This site asks a binder to cover nonpolar side chains spread across neighbouring helices while accommodating the polar and charged groups among them, which are costly to bury without a partner. The target is a tetratrico peptide repeat group 5 domain-containing protein from Bacillales.

Target sequence: MNTKSNFRERLNKAIALREDGRAKQDMAILKEARDLLLNMSKDHPDNAEINYQIGIAYDNSGLNNKAIPYYVKSIDQGLSGSDLQRCLFGLKACSAPLSIRIFACGGFST

Starting minibinder, 76 residues: DEEKEEEIEELEETIETLTEMLKEDVHNPDVRELLEAFIEALKAWIEAVKNGKIDEVIELWEEIFEKIMKRSFQPD

Predicted complex (target, then binder):
Amino acid sequence: MNTKSNFRERLNKAIALREDGRAKQDMAILKEARDLLLNMSKDHPDNAEINYQIGIAYDNSGLNNKAIPYYVKSIDQGLSGSDLQRCLFGLKACSAPLSIRIFACGGFST
Amino acid sequence: DEEKEEEIEELEETIETLTEMLKEDVHNPDVRELLEAFIEALKAWIEAVKNGKIDEVIELWEEIFEKIMKRSFQPD
């Protein structure tokens, strides 16, 4: 086994835990995933993907103001591809007032 | 109204965060342009909340976002 697979394995585990917390709407699981990602970021401060995942973890917990700087940092660090597109939509949503976010979820069309 | 004041305060906190990042943390010109556009939109949103004209700002918000996405994703 090489050390690169250990890094990816740690990150994938943290991502899966965050997704589980989101699906269950479980704030304690979301916090656990966020803490794992924050610990990883100490070893990899310039990693765009880790910062993106921290942003999502805050976003999933409804902590929009805390998510914003992580989303921005990940984009500045060169986040790319479909992650960049998702991150930009996340940043737009987190930056919007609550009234826009509620309206988008319950949009009216007849 | 206290709920409108709380929404304005949240928007002002977001503007402050983005402004501080522009000063110290963000150097990529495409990302700087993105943040400047968001700050302008948030400021317009605050004025709309104060004046009760939110519908006008919704259209502006969507237009600014589409321009940012188009410019930020263009290869150069």

All structures and effects described here are computed, not measured.

The binder starts with three helices against the target. Helix 1 meets target Asn65 to Val72, as well as Pro97 and Ser99; helix 2 reaches across from target Ile75 to Ile100; and helix 3 follows target Leu84 to Ala96. Each mutant is made from the parent, meaning the best design so far, and all mutations are in the binder.

## Mutant 1: V31I

If V31I were made, binding to the target would be expected to improve. In helix 2, valine touches target Ile75 and Asp76, whereas isoleucine rests on Ile75 alone. The extra carbon may suit that nonpolar neighbour, though packing also increases at binder Thr14, Thr17 and Val26. This mutant becomes the parent.

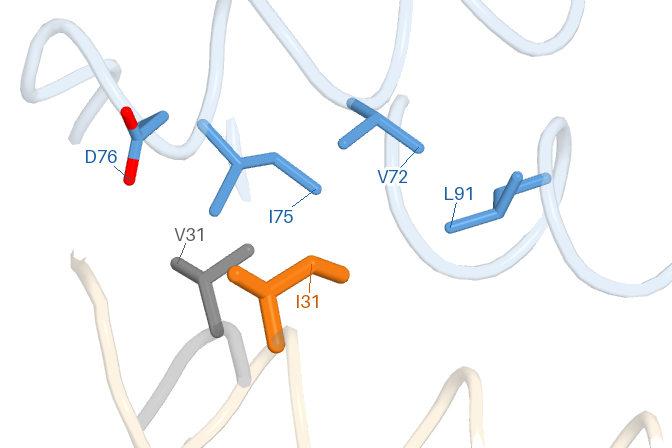
V31I near target Val72, Ile75, Asp76 and Leu91, with the old side chain gray, the new one orange and target residues blue. Throughout, dashed lines are the polar contacts of just the one model drawn; the discussion ignores those that don't recur across predictions.

## Mutant 2: E13N, L18I, F73Q

Should E13N, L18I and F73Q be made, predicted recognition of the target deteriorates sharply. In the parent's helix 1, Glu13 hydrogen-bonds to target Asn65 and Leu18 grazes target Ile68 and Ser95; in helix 3, Phe73 lies against target Leu88. Glutamine may cover that leucine poorly, but the mutant cannot be placed reliably, so the cause stays open.

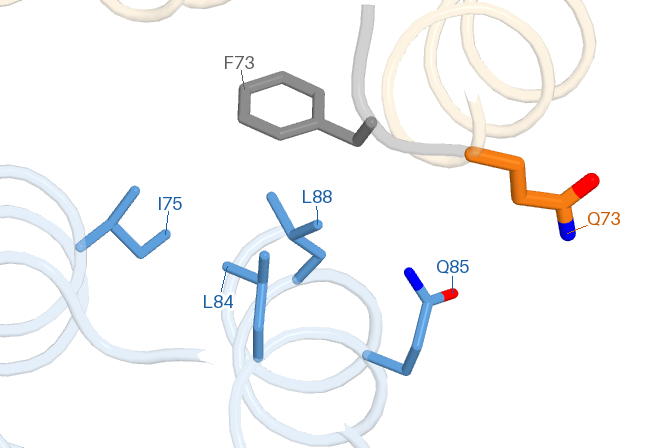
F73Q laid onto the parent's pose, near target Ile75, Leu84, Gln85 and Leu88.

## Mutant 3: L18F, F73K

Relative to the parent, L18F with F73K makes the modelled interaction far weaker. No dependable arrangement of the complex emerges. Binder Phe73 is again replaced, and a charged lysine is plausibly a poor partner for target Leu88, although this mutant cannot separate the two mutations.

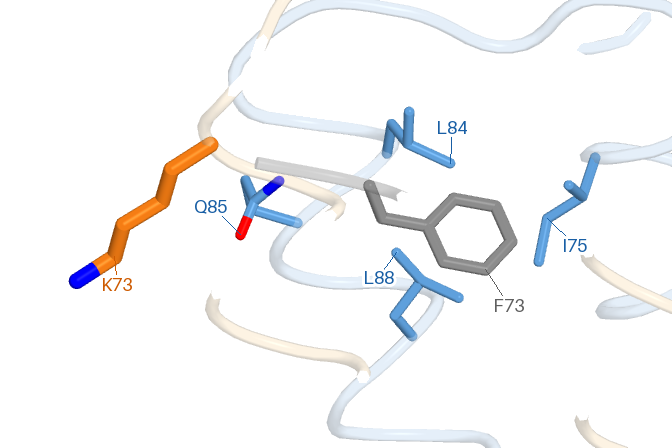
F73K laid onto the parent's pose, near target Leu84, Gln85 and Leu88.

## Mutant 4: E10Y, L18I, M69K

The E10Y, L18I and M69K mutations seem to hurt predicted binding badly. In helix 1, Tyr10 trades glutamate's salt bridge to target Arg101 for contact with Arg101 and Asn65, including a hydrogen bond to the latter's backbone. Binder Ile18 only brushes target Ile68. In helix 3, Lys69 keeps methionine's contact with target Leu88 and bonds to Gln85. The new bonds may not repay a lost ion pair and a charge beside leucine.

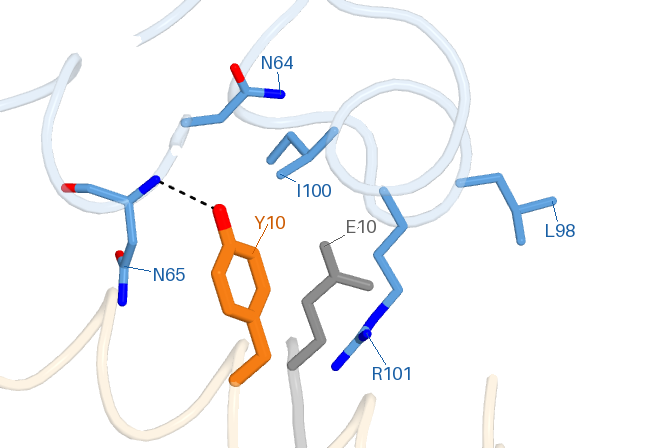
E10Y near target Asn65, Ile100 and Arg101.

## Mutant 5: L35F, P75H

If L35F and P75H were made, binding would be expected to suffer greatly. In helix 2, Leu35 touches target Val72, and phenylalanine also reaches Ile75 and Leu91. In the binder's tail, histidine gives up proline's contact with target Gln85. The ring may crowd the interface, or the tail contact may matter; broader contact alone does not ensure a gain.

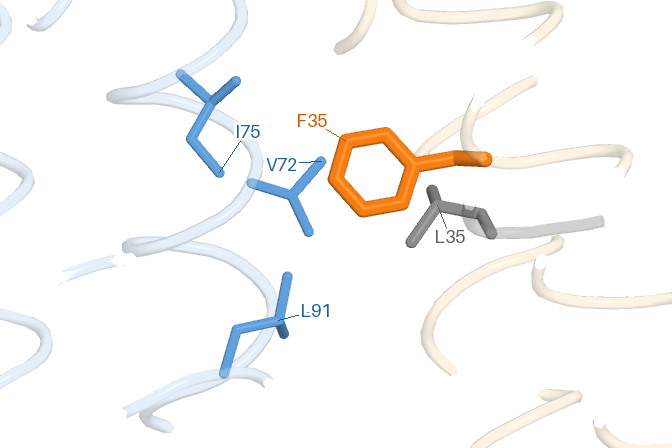
L35F near target Val72, Ile75 and Leu91.

## Mutant 6: T17Q, F65W, F73Q

Should T17Q, F65W and F73Q be made, recognition is predicted to fall steeply. The parent sets Thr17 of helix 1 against target Ile68 and Pro69, and Phe65 of helix 3 against target Leu88, Phe89 and Lys92. The mutant's position is too uncertain to read contacts from. Extra bulk at 65 or another loss of binder Phe73 could be responsible.

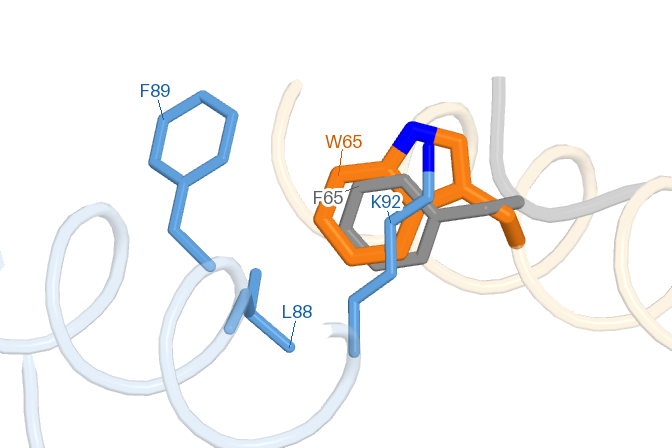
F65W near target Leu88, Phe89 and Lys92.

## Mutant 7: E7D, E10K, L18M

Relative to the parent, E7D, E10K and L18M leave the computed interaction about as strong. All lie in helix 1. Binder Asp7 retains the hydrogen bond to target Ser99, and binder Met18 stays as loosely engaged as leucine. Binder Lys10 loses the salt bridge to target Arg101, which therefore looks dispensable and unlikely to explain mutant 4 alone. The parent is kept.

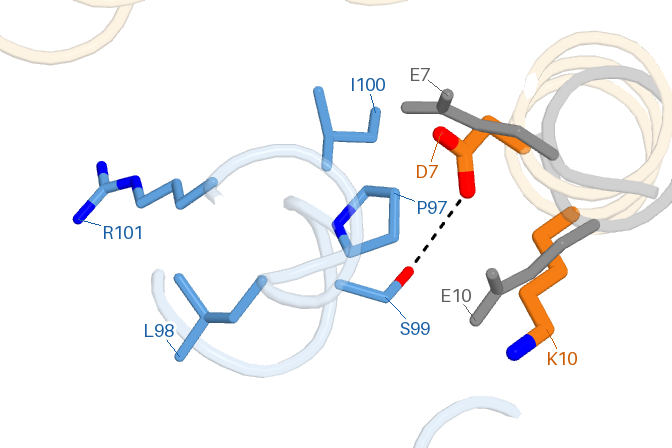
E7D and E10K near target Pro97, Ser99 and Arg101.

## Mutant 8: E7T, M69S

The E7T and M69S pair appears to hurt severely in the prediction, leaving no trustworthy placement. Both side chains shorten, so binder Thr7 may fall short of target Ser99, and binder Ser69 may leave target Leu88 uncovered. Together with mutant 4, this hints that position 69 needs a nonpolar side chain.

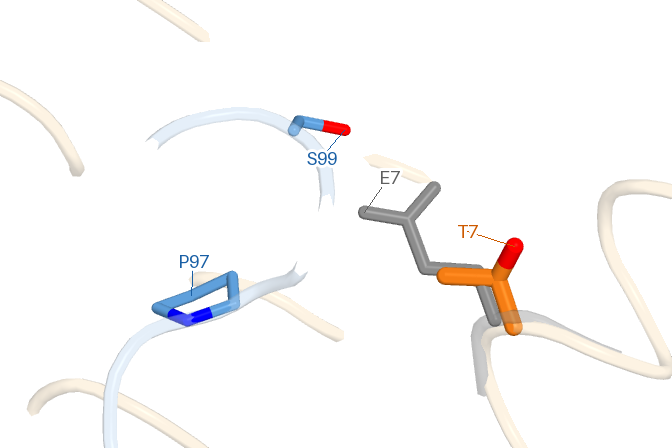
E7T laid onto the parent's pose, near target Pro97 and Ser99.

## Mutant 9: F65Y

If F65Y were made, predicted binding would be essentially untouched. Tyrosine stays against target Leu88 and Lys92 but loses Phe89, and binder Thr14 drops its hydrogen bond to target Asn65. A ring of similar size apparently serves, with no net benefit from the hydroxyl. The parent keeps phenylalanine.

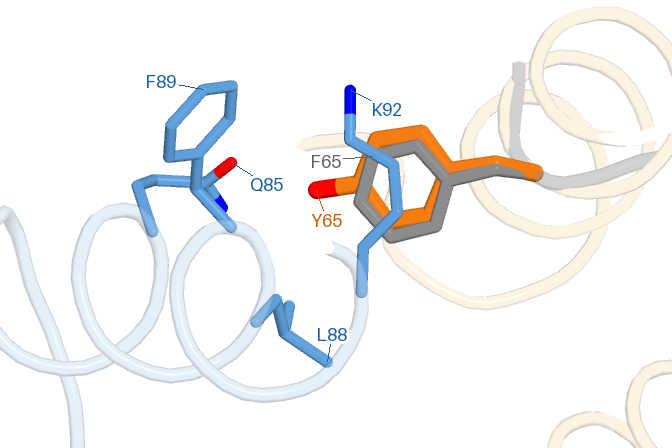
F65Y near target Gln85, Leu88, Phe89 and Lys92.

## Mutant 10: L18Y, A41V, I54Y

Should L18Y, A41V and I54Y be made, recognition is expected to improve. Where leucine hardly reaches, binder Tyr18 rests on target Ile68 and hydrogen-bonds to Ser95. Val41 in helix 2 just meets that serine, while alanine has no lasting contact. Position 54 in helix 3 goes from grazing target Ser99 to lying against Ile100, and binder Glu7 gains bonds to the backbone of target Leu98 and Ser99. Larger side chains probably fill spare room, though none can be singled out. All three enter the parent.

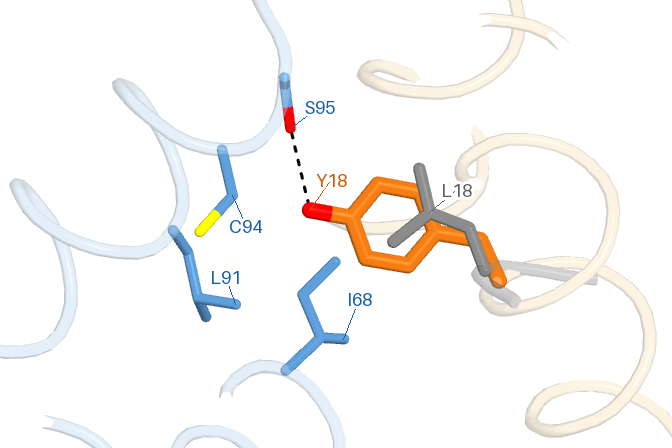
L18Y near target Ile68, Leu91, Cys94 and Ser95.

## Mutant 11: Y18F, Q74E

Compared with the new parent, Y18F and Q74E make the predicted interaction neither clearly stronger nor weaker. Binder Phe18 keeps target Ile68 but cannot bond to Ser95, which pairs with binder Trp61 instead. Tail position 74 has no lasting contact either way. The hydroxyl thus seems optional, and F73K becomes the likelier culprit in mutant 3, although the parents differ. Neither mutation is kept.

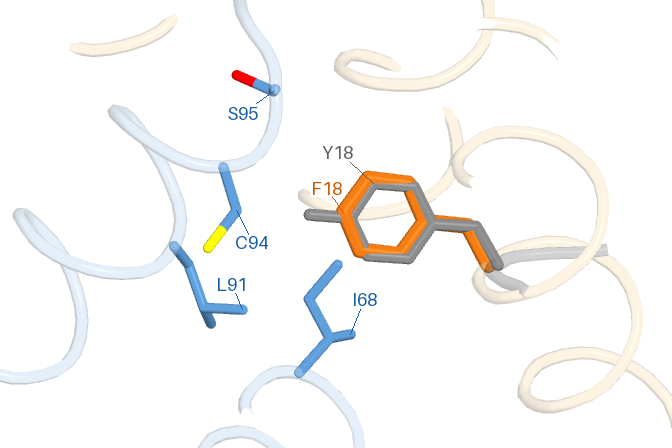
Y18F near target Ile68, Leu91, Cys94 and Ser95.

## Mutant 12: E13Q, T14Y, M21W

Together, E13Q, T14Y and M21W seem to hurt modelled binding greatly. Along helix 1, Gln13 loses a faint contact with target Asn65, Tyr14 touches that residue without threonine's hydrogen bond, and Trp21 adds target Ile68 to methionine's Pro69 and Val72. The binder shifts, losing its Glu7 bonds to the target backbone and its Glu10 salt bridge. Two large rings may be more than this face accommodates.

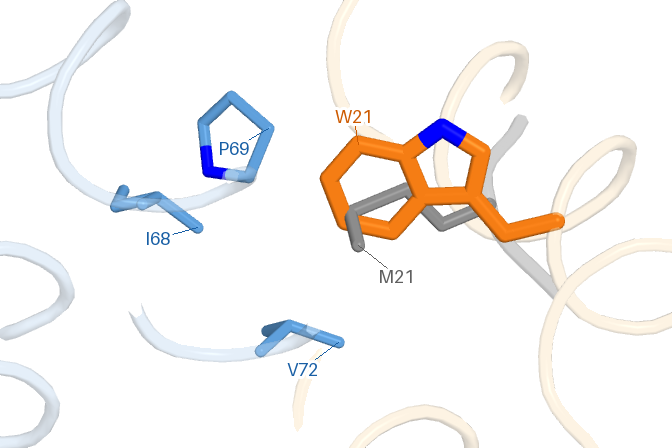
M21W near target Ile68, Pro69 and Val72.

## Mutant 13: E13N, V26D, F38I

If E13N, V26D and F38I were made, predicted binding would be compromised. Binder position 13 and loop position 26 lose marginal contacts with target Asn65 and Val72, respectively. In helix 2, Phe38 spans target Leu91, Lys92 and Ser95, whereas isoleucine only skims Ser95. Binder Tyr18 also loses its hydrogen bond, and binder Tyr54 leaves target Ile100. The branched isoleucine may fit poorly, but its effect is not isolated.

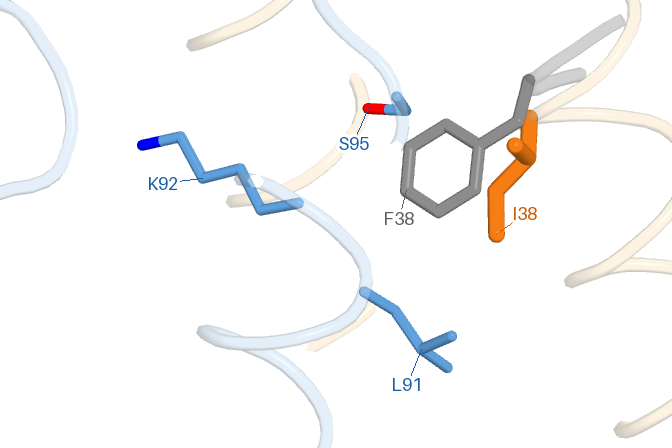
F38I near target Leu91, Lys92 and Ser95.

## Mutant 14: F38M, L42E

Should F38M and L42E be made, computed recognition continues largely unaltered. In helix 2, Glu42 touches target Ser95 as leucine does, while Met38 gives up the same packing as Ile38, so that loss alone cannot explain mutant 13. Binder Leu34 and Phe65 take up target Leu91, perhaps compensating, although Phe65 leaves target Leu88 and Phe89. The parent stands.

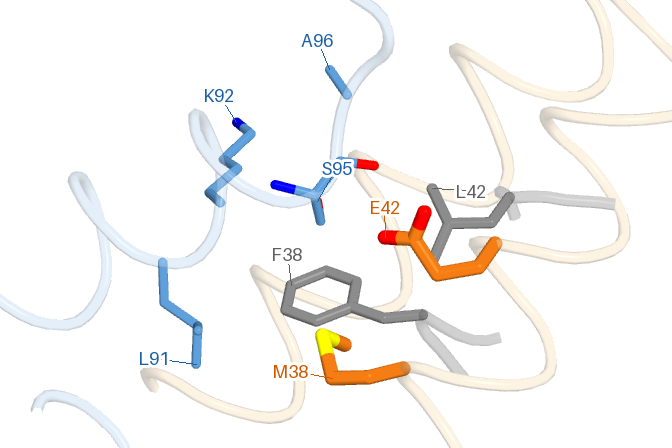
F38M and L42E near target Leu91, Lys92, Ser95 and Ala96.

## Mutant 15: T17V, E62D

Relative to the parent, T17V and E62D make the predicted interaction stronger. Binder Val17 has a methyl in place of threonine's hydroxyl and extends contact from target Ile68 to Asn65 and Pro69 as well. In helix 3, the shorter Asp62 preserves the salt bridge to target Lys92. A better nonpolar match at 17 is plausible, though either mutation may contribute. Both are carried forward.

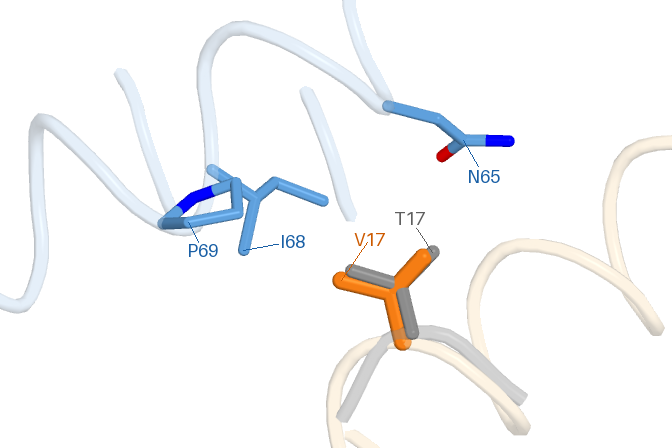
T17V near target Asn65, Ile68 and Pro69.

## Mutant 16: V26M, F65K

The V26M and F65K combination seems to hurt predicted binding. In the binder's loop, Met26 settles on target Asp76, where valine only grazes Val72. Binder Lys65 loses target Leu88 and scarcely meets Phe89 and Lys92. Removing the ring and placing a positive charge near Lys92 probably outweighs the new contacts.

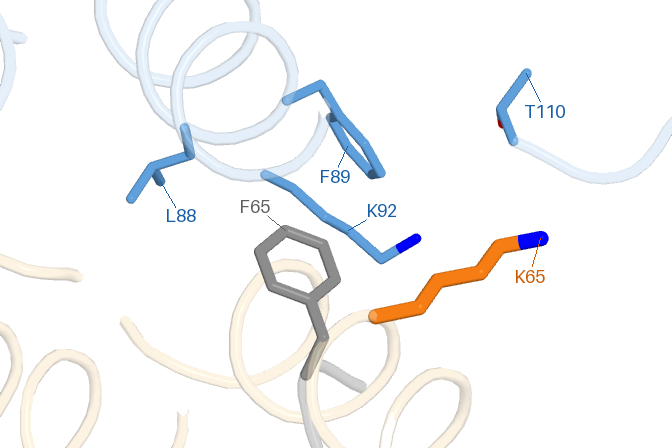
F65K near target Leu88, Phe89 and Lys92.

## Mutant 17: L11I, Y54W, E66N

If L11I, Y54W and E66N were made, modelled binding would be heavily compromised. Ile11 in helix 1 keeps target Pro97, binder position 54 moves from target Ile100 to Ser99, and Asn66 in helix 3 loses a light touch on target Phe89. Binder Leu42 loses its packing with target Ser95, and binder Trp45 its bond to that residue's backbone. The mutations may collectively unsettle this end of the interface.

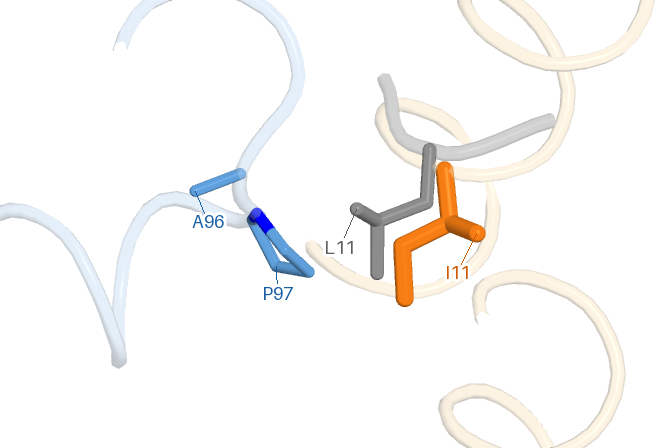
L11I near target Ala96 and Pro97.

## Mutant 18: L11F, D25E, F73Y

Should L11F, D25E and F73Y be made, recognition is predicted to deteriorate greatly. In helix 1, Phe11 still meets target Pro97 and Glu25 still brushes target Asp76. Binder Tyr73, however, leaves target Leu88, and binder Glu7 loses target Pro97 and Ser99. Bulk at 11 may displace Glu7, or a hydroxyl at 73 may suit its nonpolar surroundings poorly.

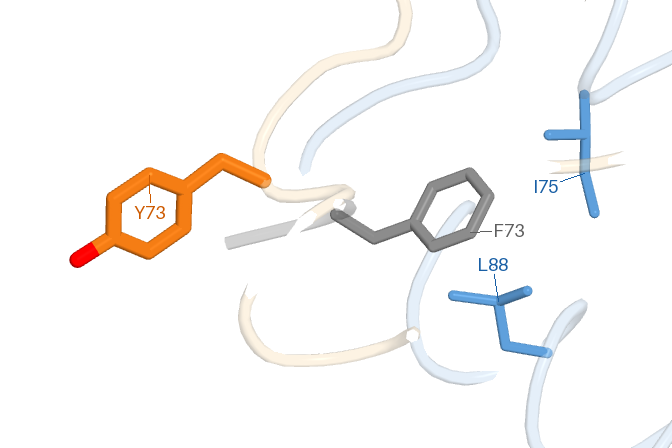
F73Y near target Ile75 and Leu88.

## The resulting design

The best design is mutant 15, which carries V31I, L18Y, A41V, I54Y, T17V and E62D and is predicted to bind far better than the start.

Final sequence: DEEKEEEIEELEETIEVYTEMLKEDVHNPDIRELLEAFIEVLKAWIEAVKNGKYDEVIELWDEIFEKIMKRSFQPD

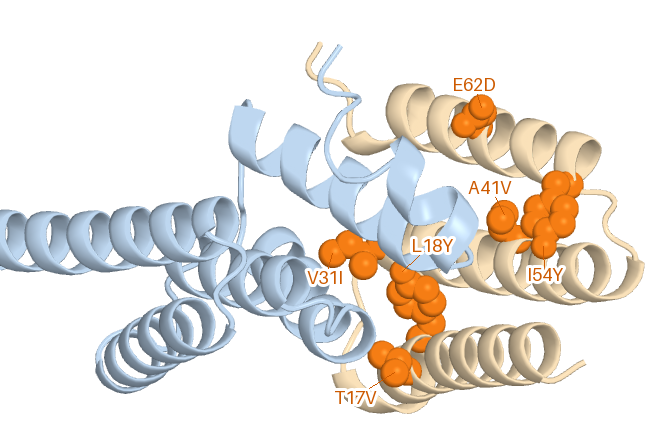
The whole final complex, with the target pale blue, the binder pale orange and side chains that differ from the start as orange spheres.

## What this target wants

The predictions favor moderately sized nonpolar side chains at binder positions 17, 21, 31 and 35, covering target Ile68, Pro69, Val72 and Ile75. Only Ile31 is shown to help on its own. They also favor a ring at binder 18 against target Ile68, with the hydroxyl optional, in company with binder Val41 and Tyr54. Around target Leu88, they favor phenylalanine or tyrosine at binder 65, methionine at 69 and phenylalanine at 73.

The favored polar contacts are an acid at binder 7 for target Ser99 and another at 62 for target Lys92, while the salt bridge from binder 10 appears expendable. Binder Trp45 and Trp61 cover target Ala96 and Ile100 and bond to the target backbone, but neither is tested by mutation. Binder positions 38 and 42 tolerate some change.

The predictions disfavor lysine at binder 65, more polar replacements at 69 or 73, and large rings at 14 and 21 together. Each of these warnings comes from mutants with several mutations, so the share of any single residue remains an inference.